# Designing a minibinder against a CarD family regulator

A tyrosine following two consecutive prolines marks this site, beside a set of strands and near a helical surface. The target is a CarD family transcriptional regulator from Alkalihalobacterium, and the binder has 63 residues. All structures and outcomes here are computed predictions, untested by experiment.

Target sequence: MFQVGDEVVYPPYGAGFVSAIEEKCIQGKQEKYYVINLILDDLSVSLPLHRLSHKNIRSVMNFKELSYVFSSLVPVHTNIKMYPLHQKQKFYEKILLEGDIQLIAKILQALVQKKRESGLNQSEREIYSKYYNMIVSEIMIIKKLILQDAENLLYELCENK

Starting binder: VLLYKIRIIYLDPAFSFRRLRRLMRRLRRRSRRSSGRSRRRRRFHIIVDPEGNVYFQEVEEEQ

Modelled complex:
């Protein structure tokens, strides 16, 4: 399905690339594994090929798709009203695991705005961290930017009215 | 000459990525102290087994 060198997003860990396909013997069973190097945190993940259908791994977007995601964001005031905080862990985790990039970007935009205006509580910081990593790591690959530049681009896109 | 150390730490199946990053940051600090000065970034490896359990592995690239 994927080949070595393919750029992928693996929720909830973020974006990276397939660095190898390796045989591993784990629990007495020998299987092929994708080895995915994540672009943030110097982290790799080994995933058995047969579990790919149970994960929402996808290819990294192209520039056109990225542009569409951000051009479709609604004004921040409308966005934040749509997602009340008291049911957020399970709700936000499901969205992250499903990998709906447009919804992830909308939620991250709202959290960026709240962070600036009043700060985030512990629960919101957890959500922010996961969503931030998903979006920023993918931007880094799409735009070939270092972390600092990708973060700056995220903030610019979130401020776009 | 490269020296590799592999440490496998079993993680709770309900794994939080933020907790992983905290764990990796803590392990990197500890490794730098024990190495003395300039160790390069440690790489970490997550292994998802056939049943979906998640294991955490530390890989050292220090001579």
């Amino acid at each position: 399905m994927f080949q070595v060198g393919d750029e992928v997003v693996y929720p909830p860990y973020g974006a990276g690339f397939v660095s190898a396909i390796e045989e591993k013997c784990i629990q007495g069973k020998q299987e092929k594994y994708y080895v995915i190097n994540l672009i943030l945190d110097d982290l790799s993940v080994s995933l058995p090929l047969h579990r790919l259908s149970h994960k929402n791994i996808r290819s990294v977007m192209n520039f056109k798709e990225l542009s569409y995601v951000f051009s479709s964001l609604v004004p921040v005031h409308t966005n934040i009203k749509m997602y009340p905080l008291h049911q957020k862990q399970k709700f936000y985790e499901k969205i992250l695991l499903e990998g709906d990039i447009q919804l992830i970007a909308k939620i991250l935009q709202a959290l960026v705005q709240k962070k600036r205006e009043s700060g985030l509580n512990q629960s919101e910081r957890e959500i922010y961290s996961k969503y931030y990593n998903m979006i920023v790591s993918e931007i880094m690959i799409i735009k070939k930017l270092i972390l600092q530049d990708a973060e700056n681009l995220l903030y610019e896109l979130c401020e776009n009215k | 000459v490269l020296l590799y150390k592999i440490r496998i730490i079993y993680l709770d199946p309900a794994f939080s990525f933020r907790r992983l990053r905290r764990l990796m940051r803590r392990l990197r600090r500890r490794s730098r102290r024990s190495s003395g000065r300039s160790r390069r970034r440690r790489r970490f490896h997550i292994i998802v087994d056939p049943e979906g359990n998640v294991y955490f592995q530390e890989v050292e690239e220090e001579q």

Mutations are always in the binder. Each variant is built on, and compared with, the baseline, meaning the best design so far. The starting design has no reliably modelled placement on the target.

## 1. Positions 21 and 49

Changing arginine 21 to glutamine in the first helix and aspartate 49 to valine in the second strand leaves predicted affinity about unchanged. Each mutation removes a charge, but the placement stays uncertain, so no contacts can be compared. The baseline stands.

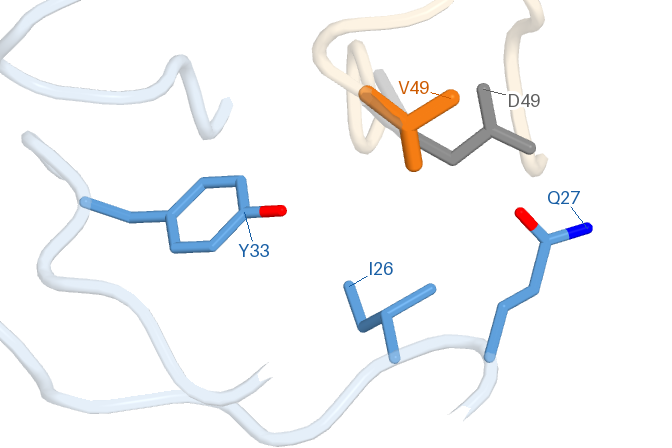
Aspartate 49 to valine near target Ile26, Gln27 and Tyr33, with the old side chain gray, the new one orange and target residues blue. The close-ups each come from a single predicted structure, whose polar contacts are dashed; the text follows the consensus of the predictions, so the two can differ.

## 2. Positions 21, 41 and 46

With arginine 21 to serine, arginine 41 to histidine and isoleucine 46 to tyrosine, predicted binding seems weaker than the baseline's. Neither design docks convincingly, so contacts cannot explain the drop. All three are discarded.

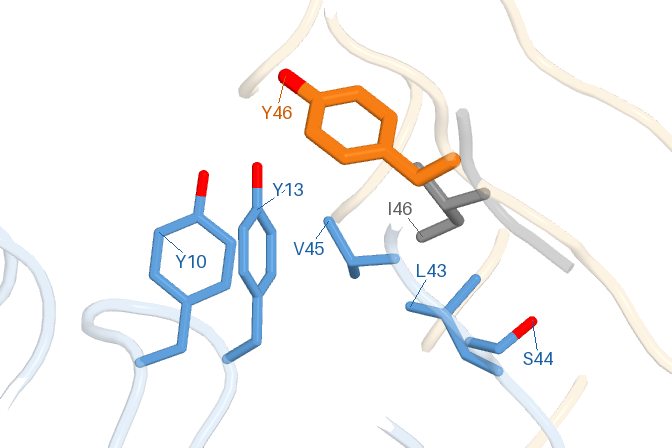
Isoleucine 46 to tyrosine near target Tyr10, Tyr13, Leu43, Ser44 and Val45.

## 3. Position 49

Once aspartate 49 to threonine is made, the modelled interaction is strengthened, and this becomes the baseline. The binder now has a credible placement, with Thr49 against target Ile26. A small, uncharged, strand-favoring residue plausibly suits that greasy neighbor better than a carboxylate. Valine had no such effect alongside Gln21, however, so threonine's hydroxyl or the retained Arg21 may also matter.

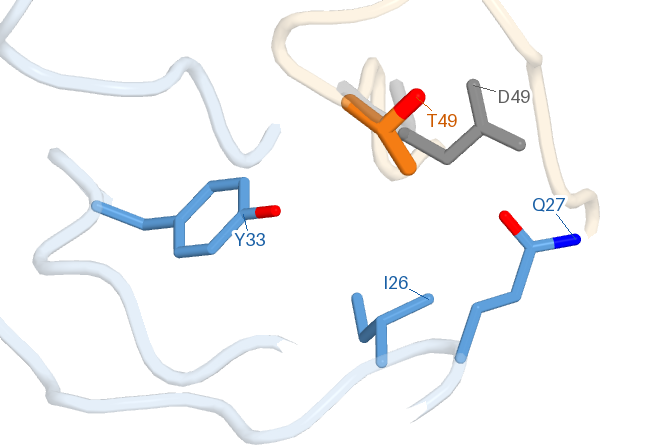
Aspartate 49 to threonine near target Ile26, Gln27 and Tyr33.

## 4. Positions 13 and 46

After proline 13 to tryptophan and isoleucine 46 to tyrosine, predicted affinity is reduced and the placement becomes uncertain again. In the baseline, helical Pro13 only grazes target Glu93 and Leu97. Ile46 nestles against target Tyr13, Leu43 and Val45 while its backbone hydrogen-bonds to Ser44 and Ser46. Tyrosine may crowd this patch, although the tryptophan could also be responsible. Neither is kept.

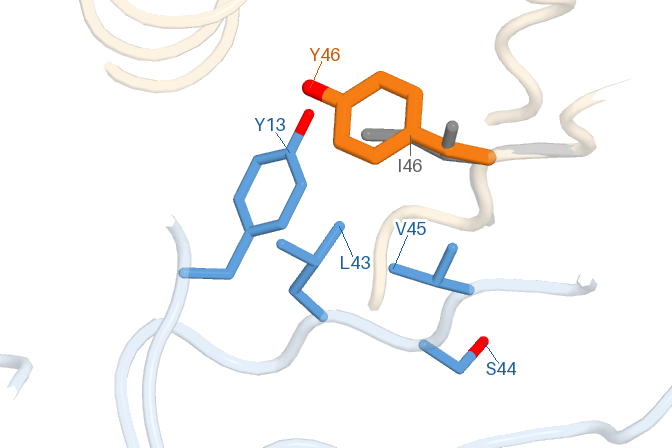
Isoleucine 46 to tyrosine beside target Tyr13, Leu43, Ser44 and Val45.

## 5. Positions 18, 21 and 41

For arginine 18 to lysine, arginine 21 to lysine and arginine 41 to histidine, computed binding seems level with the baseline, which stays. The helical lysines retain the salt bridges to target Glu126 and Asp41, respectively, and position 18 remains near the like charge of target Lys130. His41 gives up a salt bridge to target Asp42, suggesting that this bridge is dispensable.

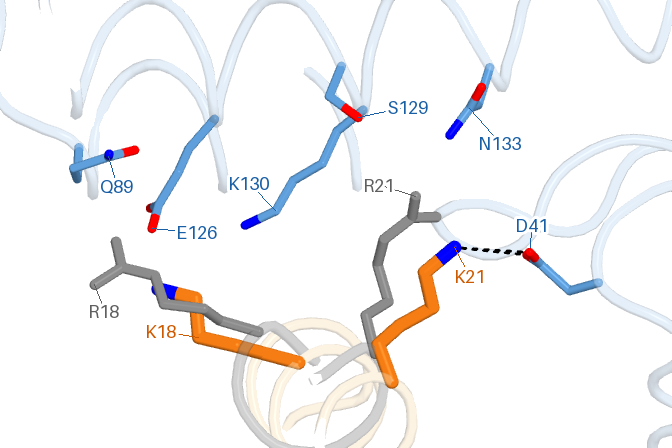
Arginines 18 and 21 to lysine, with target residues including Asp41, Glu126 and Lys130.

## 6. Position 11

Once leucine 11 to isoleucine is made, the predicted interaction is preserved. This loop position has no persistent target contact with either side chain, and the mutation is not adopted.

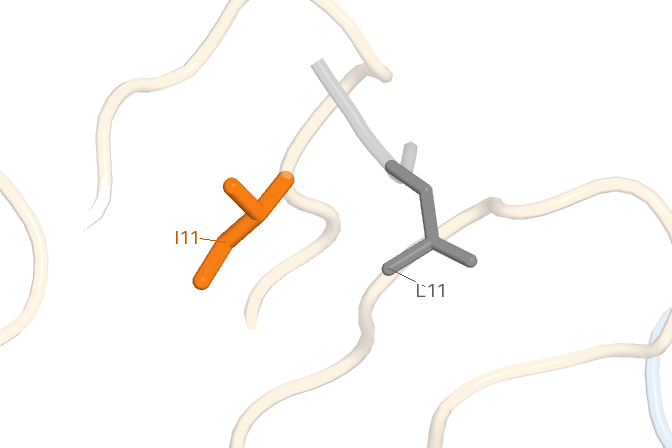
Leucine 11 to isoleucine, with the old binder laid onto the new pose and no target residue close enough to draw.

## 7. Positions 41, 44 and 51

Following arginine 41 to alanine, phenylalanine 44 to tyrosine and glutamate 51 to phenylalanine, expected affinity falls and the binder loses its defined placement. In the baseline, Arg41 and Glu51 form salt bridges with target Asp42 and Lys29, while Phe44 pairs its backbone with target Asp42 and Ser44. Removing charged anchors at both ends of the strand may be the cause, but no mutation is isolated. The variant is dropped.

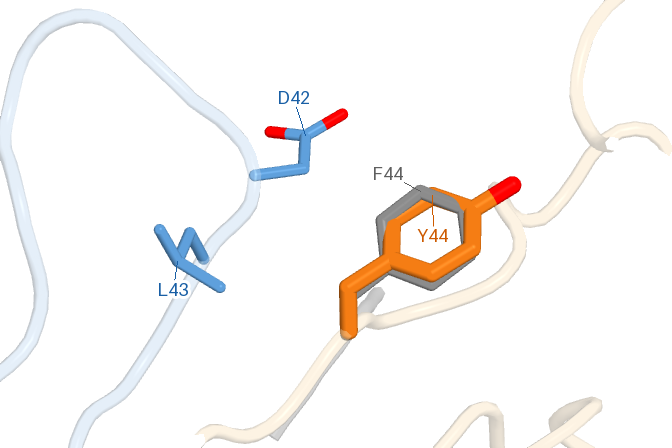
Phenylalanine 44 to tyrosine beside target Asp42 and Leu43.

## 8. Positions 20 and 45

With leucine 20 to isoleucine and histidine 45 to asparagine, predicted binding seems stronger, and both enter the baseline. Helical Ile20 touches target Tyr13 less than leucine does. Asn45 keeps the hydrogen bond to target Ser44 but sheds histidine's packing there. Binder Ile47 gains contact with target Lys24, while Pro50 loses a backbone hydrogen bond to target Arg51. These shifts do not clearly explain the gain.

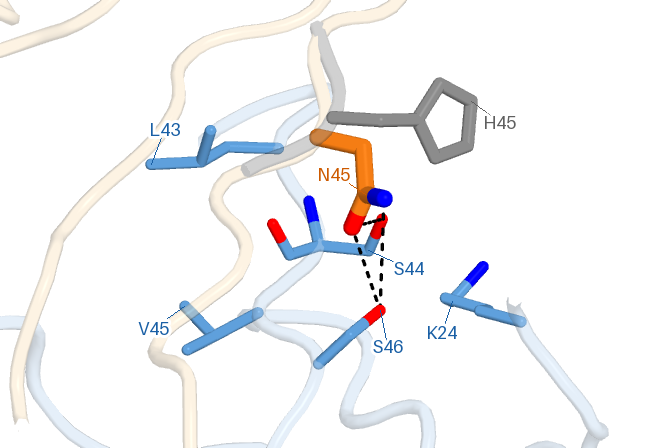
Histidine 45 to asparagine near target Lys24, Ser44 and Ser46.

## 9. Position 48

Once valine 48 to isoleucine is made, the modelled interaction holds about steady. The longer side chain adds contact with target Tyr13, keeping the packing on Leu47 and the backbone bond to Ser46. There seems to be room for it but little reward, and the baseline keeps valine.

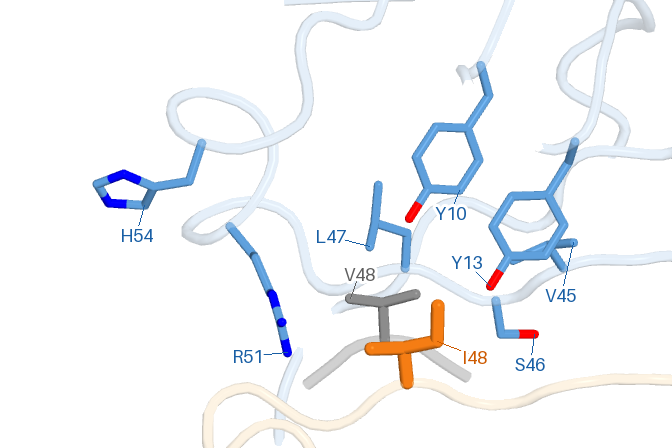
Valine 48 to isoleucine among target Tyr10, Tyr13, Ser46 and Leu47.

## 10. Positions 21, 42 and 48

After arginine 21 to methionine, arginine 42 to glutamine and valine 48 to isoleucine, predicted affinity improves, giving a new baseline. Met21 trades a salt bridge with target Asp41 for packing on Tyr13, and Ile48 reaches target Tyr10. Position 42 only brushes target Asp42, before and after. Binder Phe17, Arg18 and Arg43 gain packing on target Leu96, Glu93 and Asp42, respectively, while Ile47 leaves target Ile26.

Since Ile48 alone makes little difference, methionine's flexible, nonpolar chain against the tyrosine ring is a plausible contributor, though it is not isolated.

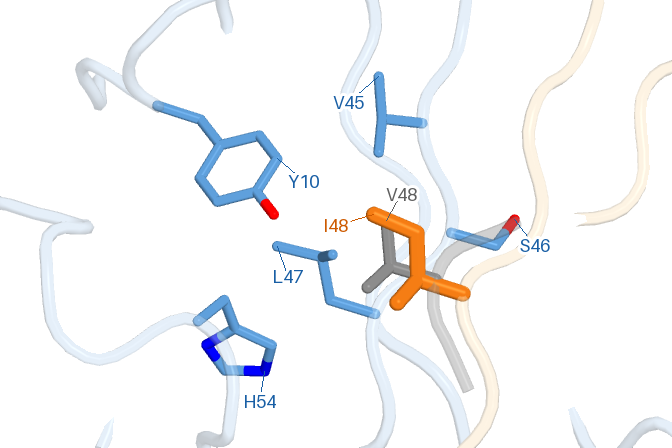
Valine 48 to isoleucine among target Tyr10, Val45, Ser46 and Leu47.

## 11. Positions 17 and 42

For phenylalanine 17 to leucine with glutamine 42 to arginine, computed binding seems weaker, and the baseline stands. Helical Phe17 spans target Pro12, Tyr13, Leu96 and Lys130, whereas leucine reaches only Pro12 and Leu97. Binder Met21 and Ile48 also lose target Tyr13 and Tyr10, respectively, although Arg28 gains a salt bridge to target Asp41. Position 42 stays peripheral, so thinner packing around the tyrosines is the likelier cause.

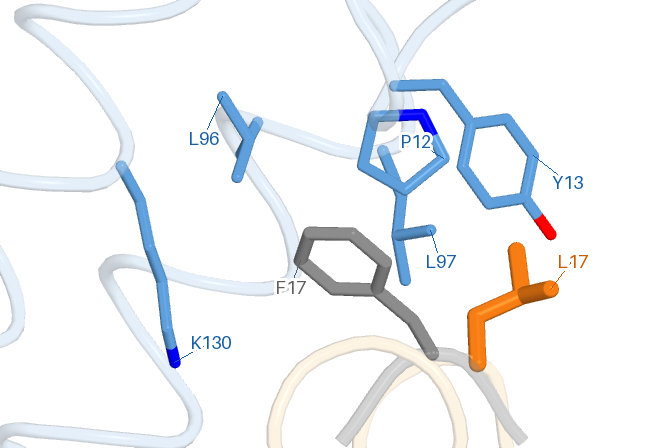
Phenylalanine 17 to leucine near target Pro12, Tyr13, Leu96, Leu97 and Lys130.

## 12. Positions 7, 42 and 44

Once arginine 7 to asparagine, glutamine 42 to phenylalanine and phenylalanine 44 to tyrosine are made, the predicted interaction is essentially preserved. Position 7 loses a faint contact with target Gln27, and Phe42 merely skims target Asp42. Tyr44 keeps the backbone pairing, which suggests that it is not the main problem in variant 7. None is carried forward.

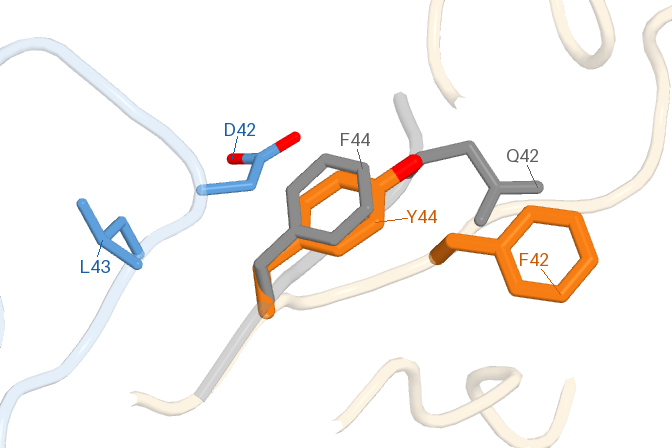
Phenylalanine 44 to tyrosine and glutamine 42 to phenylalanine beside target Asp42 and Leu43.

## 13. Positions 17 and 21

After phenylalanine 17 to serine and methionine 21 to phenylalanine, expected affinity is about unchanged. Ser17 retains only target Pro12, but Phe21, one helical turn along, now covers Pro12, Tyr13 and Lys130. The new ring appears to stand in for the old, a compensation the Leu17 variant lacks. The baseline is retained.

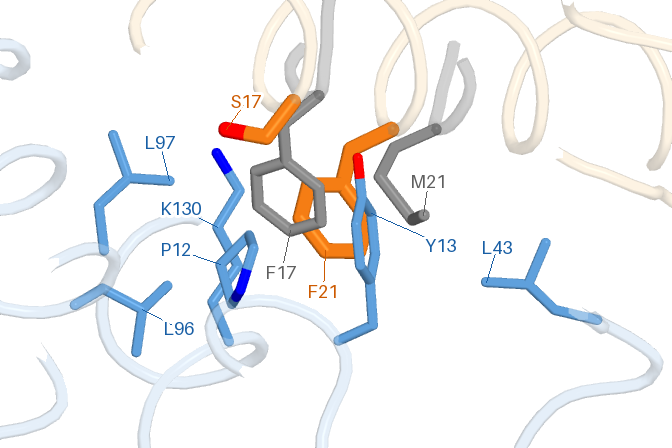
Phenylalanine 17 to serine and methionine 21 to phenylalanine near target Pro12, Tyr13, Leu96 and Lys130.

## 14. Position 14

With alanine 14 to glutamate, predicted binding seems on a par with the baseline. Both side chains lie at the fringe of target Glu93 and Leu97, perhaps too loosely for the charge to matter. Binder Ile48 and Pro50 gain contacts while Met21, Arg41 and Arg43 lose some. Alanine stays.

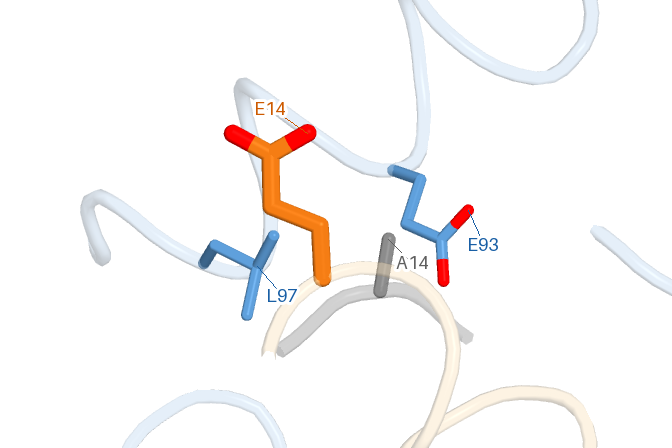
Alanine 14 to glutamate near target Glu93 and Leu97.

## 15. Positions 10, 11 and 38

Once tyrosine 10 to serine, leucine 11 to lysine and serine 38 to alanine are made, the modelled interaction is strengthened, and all three join the baseline. None of these strand and loop positions contacts the target consistently, before or after. Binder Ile20 gains packing on target Tyr13, so the benefit may come indirectly, through how the binder folds or sits.

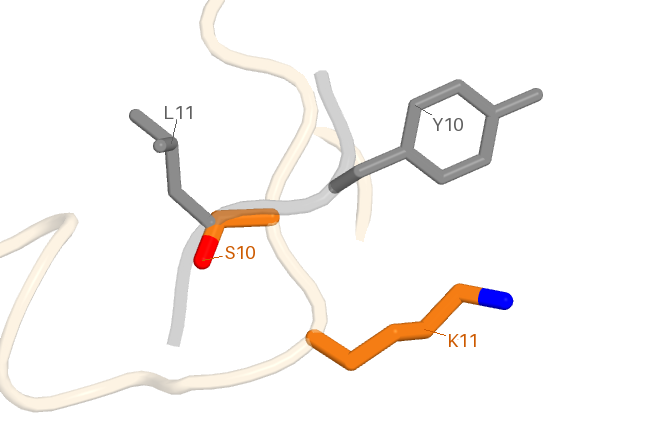
Tyrosine 10 to serine and leucine 11 to lysine, with no target residue close enough to draw.

## 16. Positions 17, 44 and 48

Following phenylalanine 17 to tryptophan, phenylalanine 44 to tryptophan and isoleucine 48 to lysine, predicted affinity drops sharply. Trp17 exchanges target Leu96 for Glu93, and Trp44 keeps the backbone pairing. Lys48 hydrogen-bonds to target Tyr10 but brings a charge among Tyr10, Tyr13 and Leu47, where shedding its water is probably costly. The bulky tryptophans may share the blame, and binder Arg28 also loses a hydrogen bond to the backbone of target Asp41. The variant is discarded.

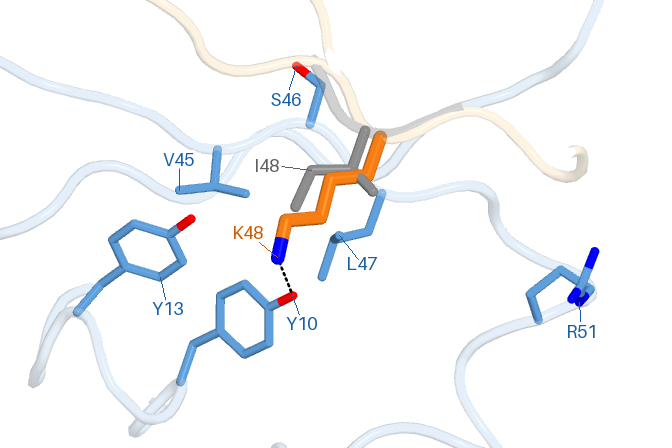
Isoleucine 48 to lysine among target Tyr10, Tyr13, Leu47 and Arg51.

## 17. Positions 4 and 54

For tyrosine 4 to arginine with valine 54 to phenylalanine, computed binding seems stronger, and both are kept. Position 4, in the first strand, has no lasting target contact either way. Phe54, in the third, newly brushes target Tyr13, while binder Ile20 and Ile47 lose their packing on target Tyr13 and Lys24. The contacts leave this gain largely unexplained.

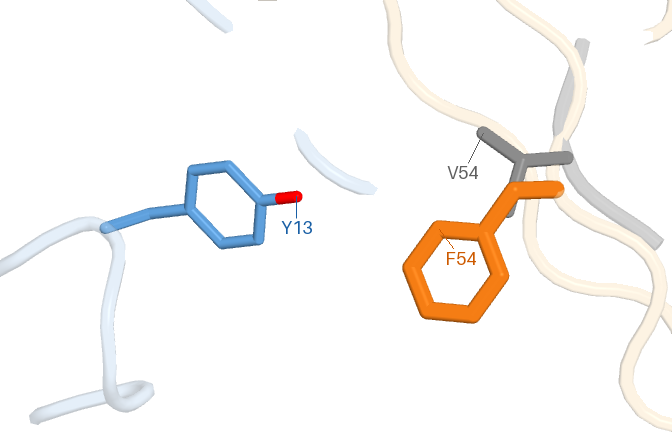
Valine 54 to phenylalanine near target Tyr13.

## The resulting design

Variant 17 is the best overall, with a confidently modelled interface and far stronger predicted binding than the start. It carries Arg4, Ser10, Lys11, Ile20, Met21, Ala38, Gln42, Asn45, Ile48, Thr49 and Phe54.

Final binder: VLLRKIRIISKDPAFSFRRIMRLMRRLRRRSRRSSGRARRRQRFNIIITPEGNFYFQEVEEEQ

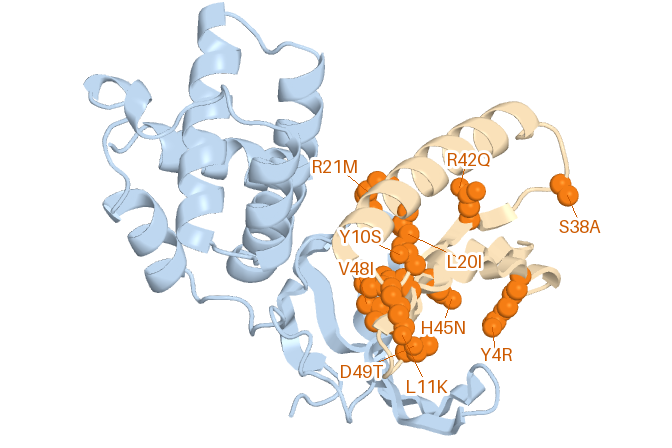
The final complex, with the target pale blue, the binder pale orange and side chains that differ from the start as orange spheres.

## What the target wants

The predictions favor a binder strand whose backbone, at positions 44, 46 and 48, pairs with target Asp42, Ser44 and Ser46. Branched hydrophobic side chains suit this strand: Ile46 against target Tyr13, Leu43 and Val45, and isoleucine or valine at 48 against target Leu47. Threonine is favored over aspartate at 49.

From the helix, they favor an aromatic ring over target Pro12 and Tyr13, supplied from position 17 or 21. The final design uses Phe17 supported by Met21, with Met24 on target Leu43. Around this core, binder Arg18, Arg28 and Glu51 form salt bridges with target Glu93, Asp41 and Lys29, while Tyr55 meets target Ile26 and Gln27.

The models argue against tyrosine at 46, lysine at 48, removing the ring at 17 without a replacement, and stripping the charges at 41 and 51 together. Each of these warnings comes from variants that combine several mutations, so the individual causes remain inferences.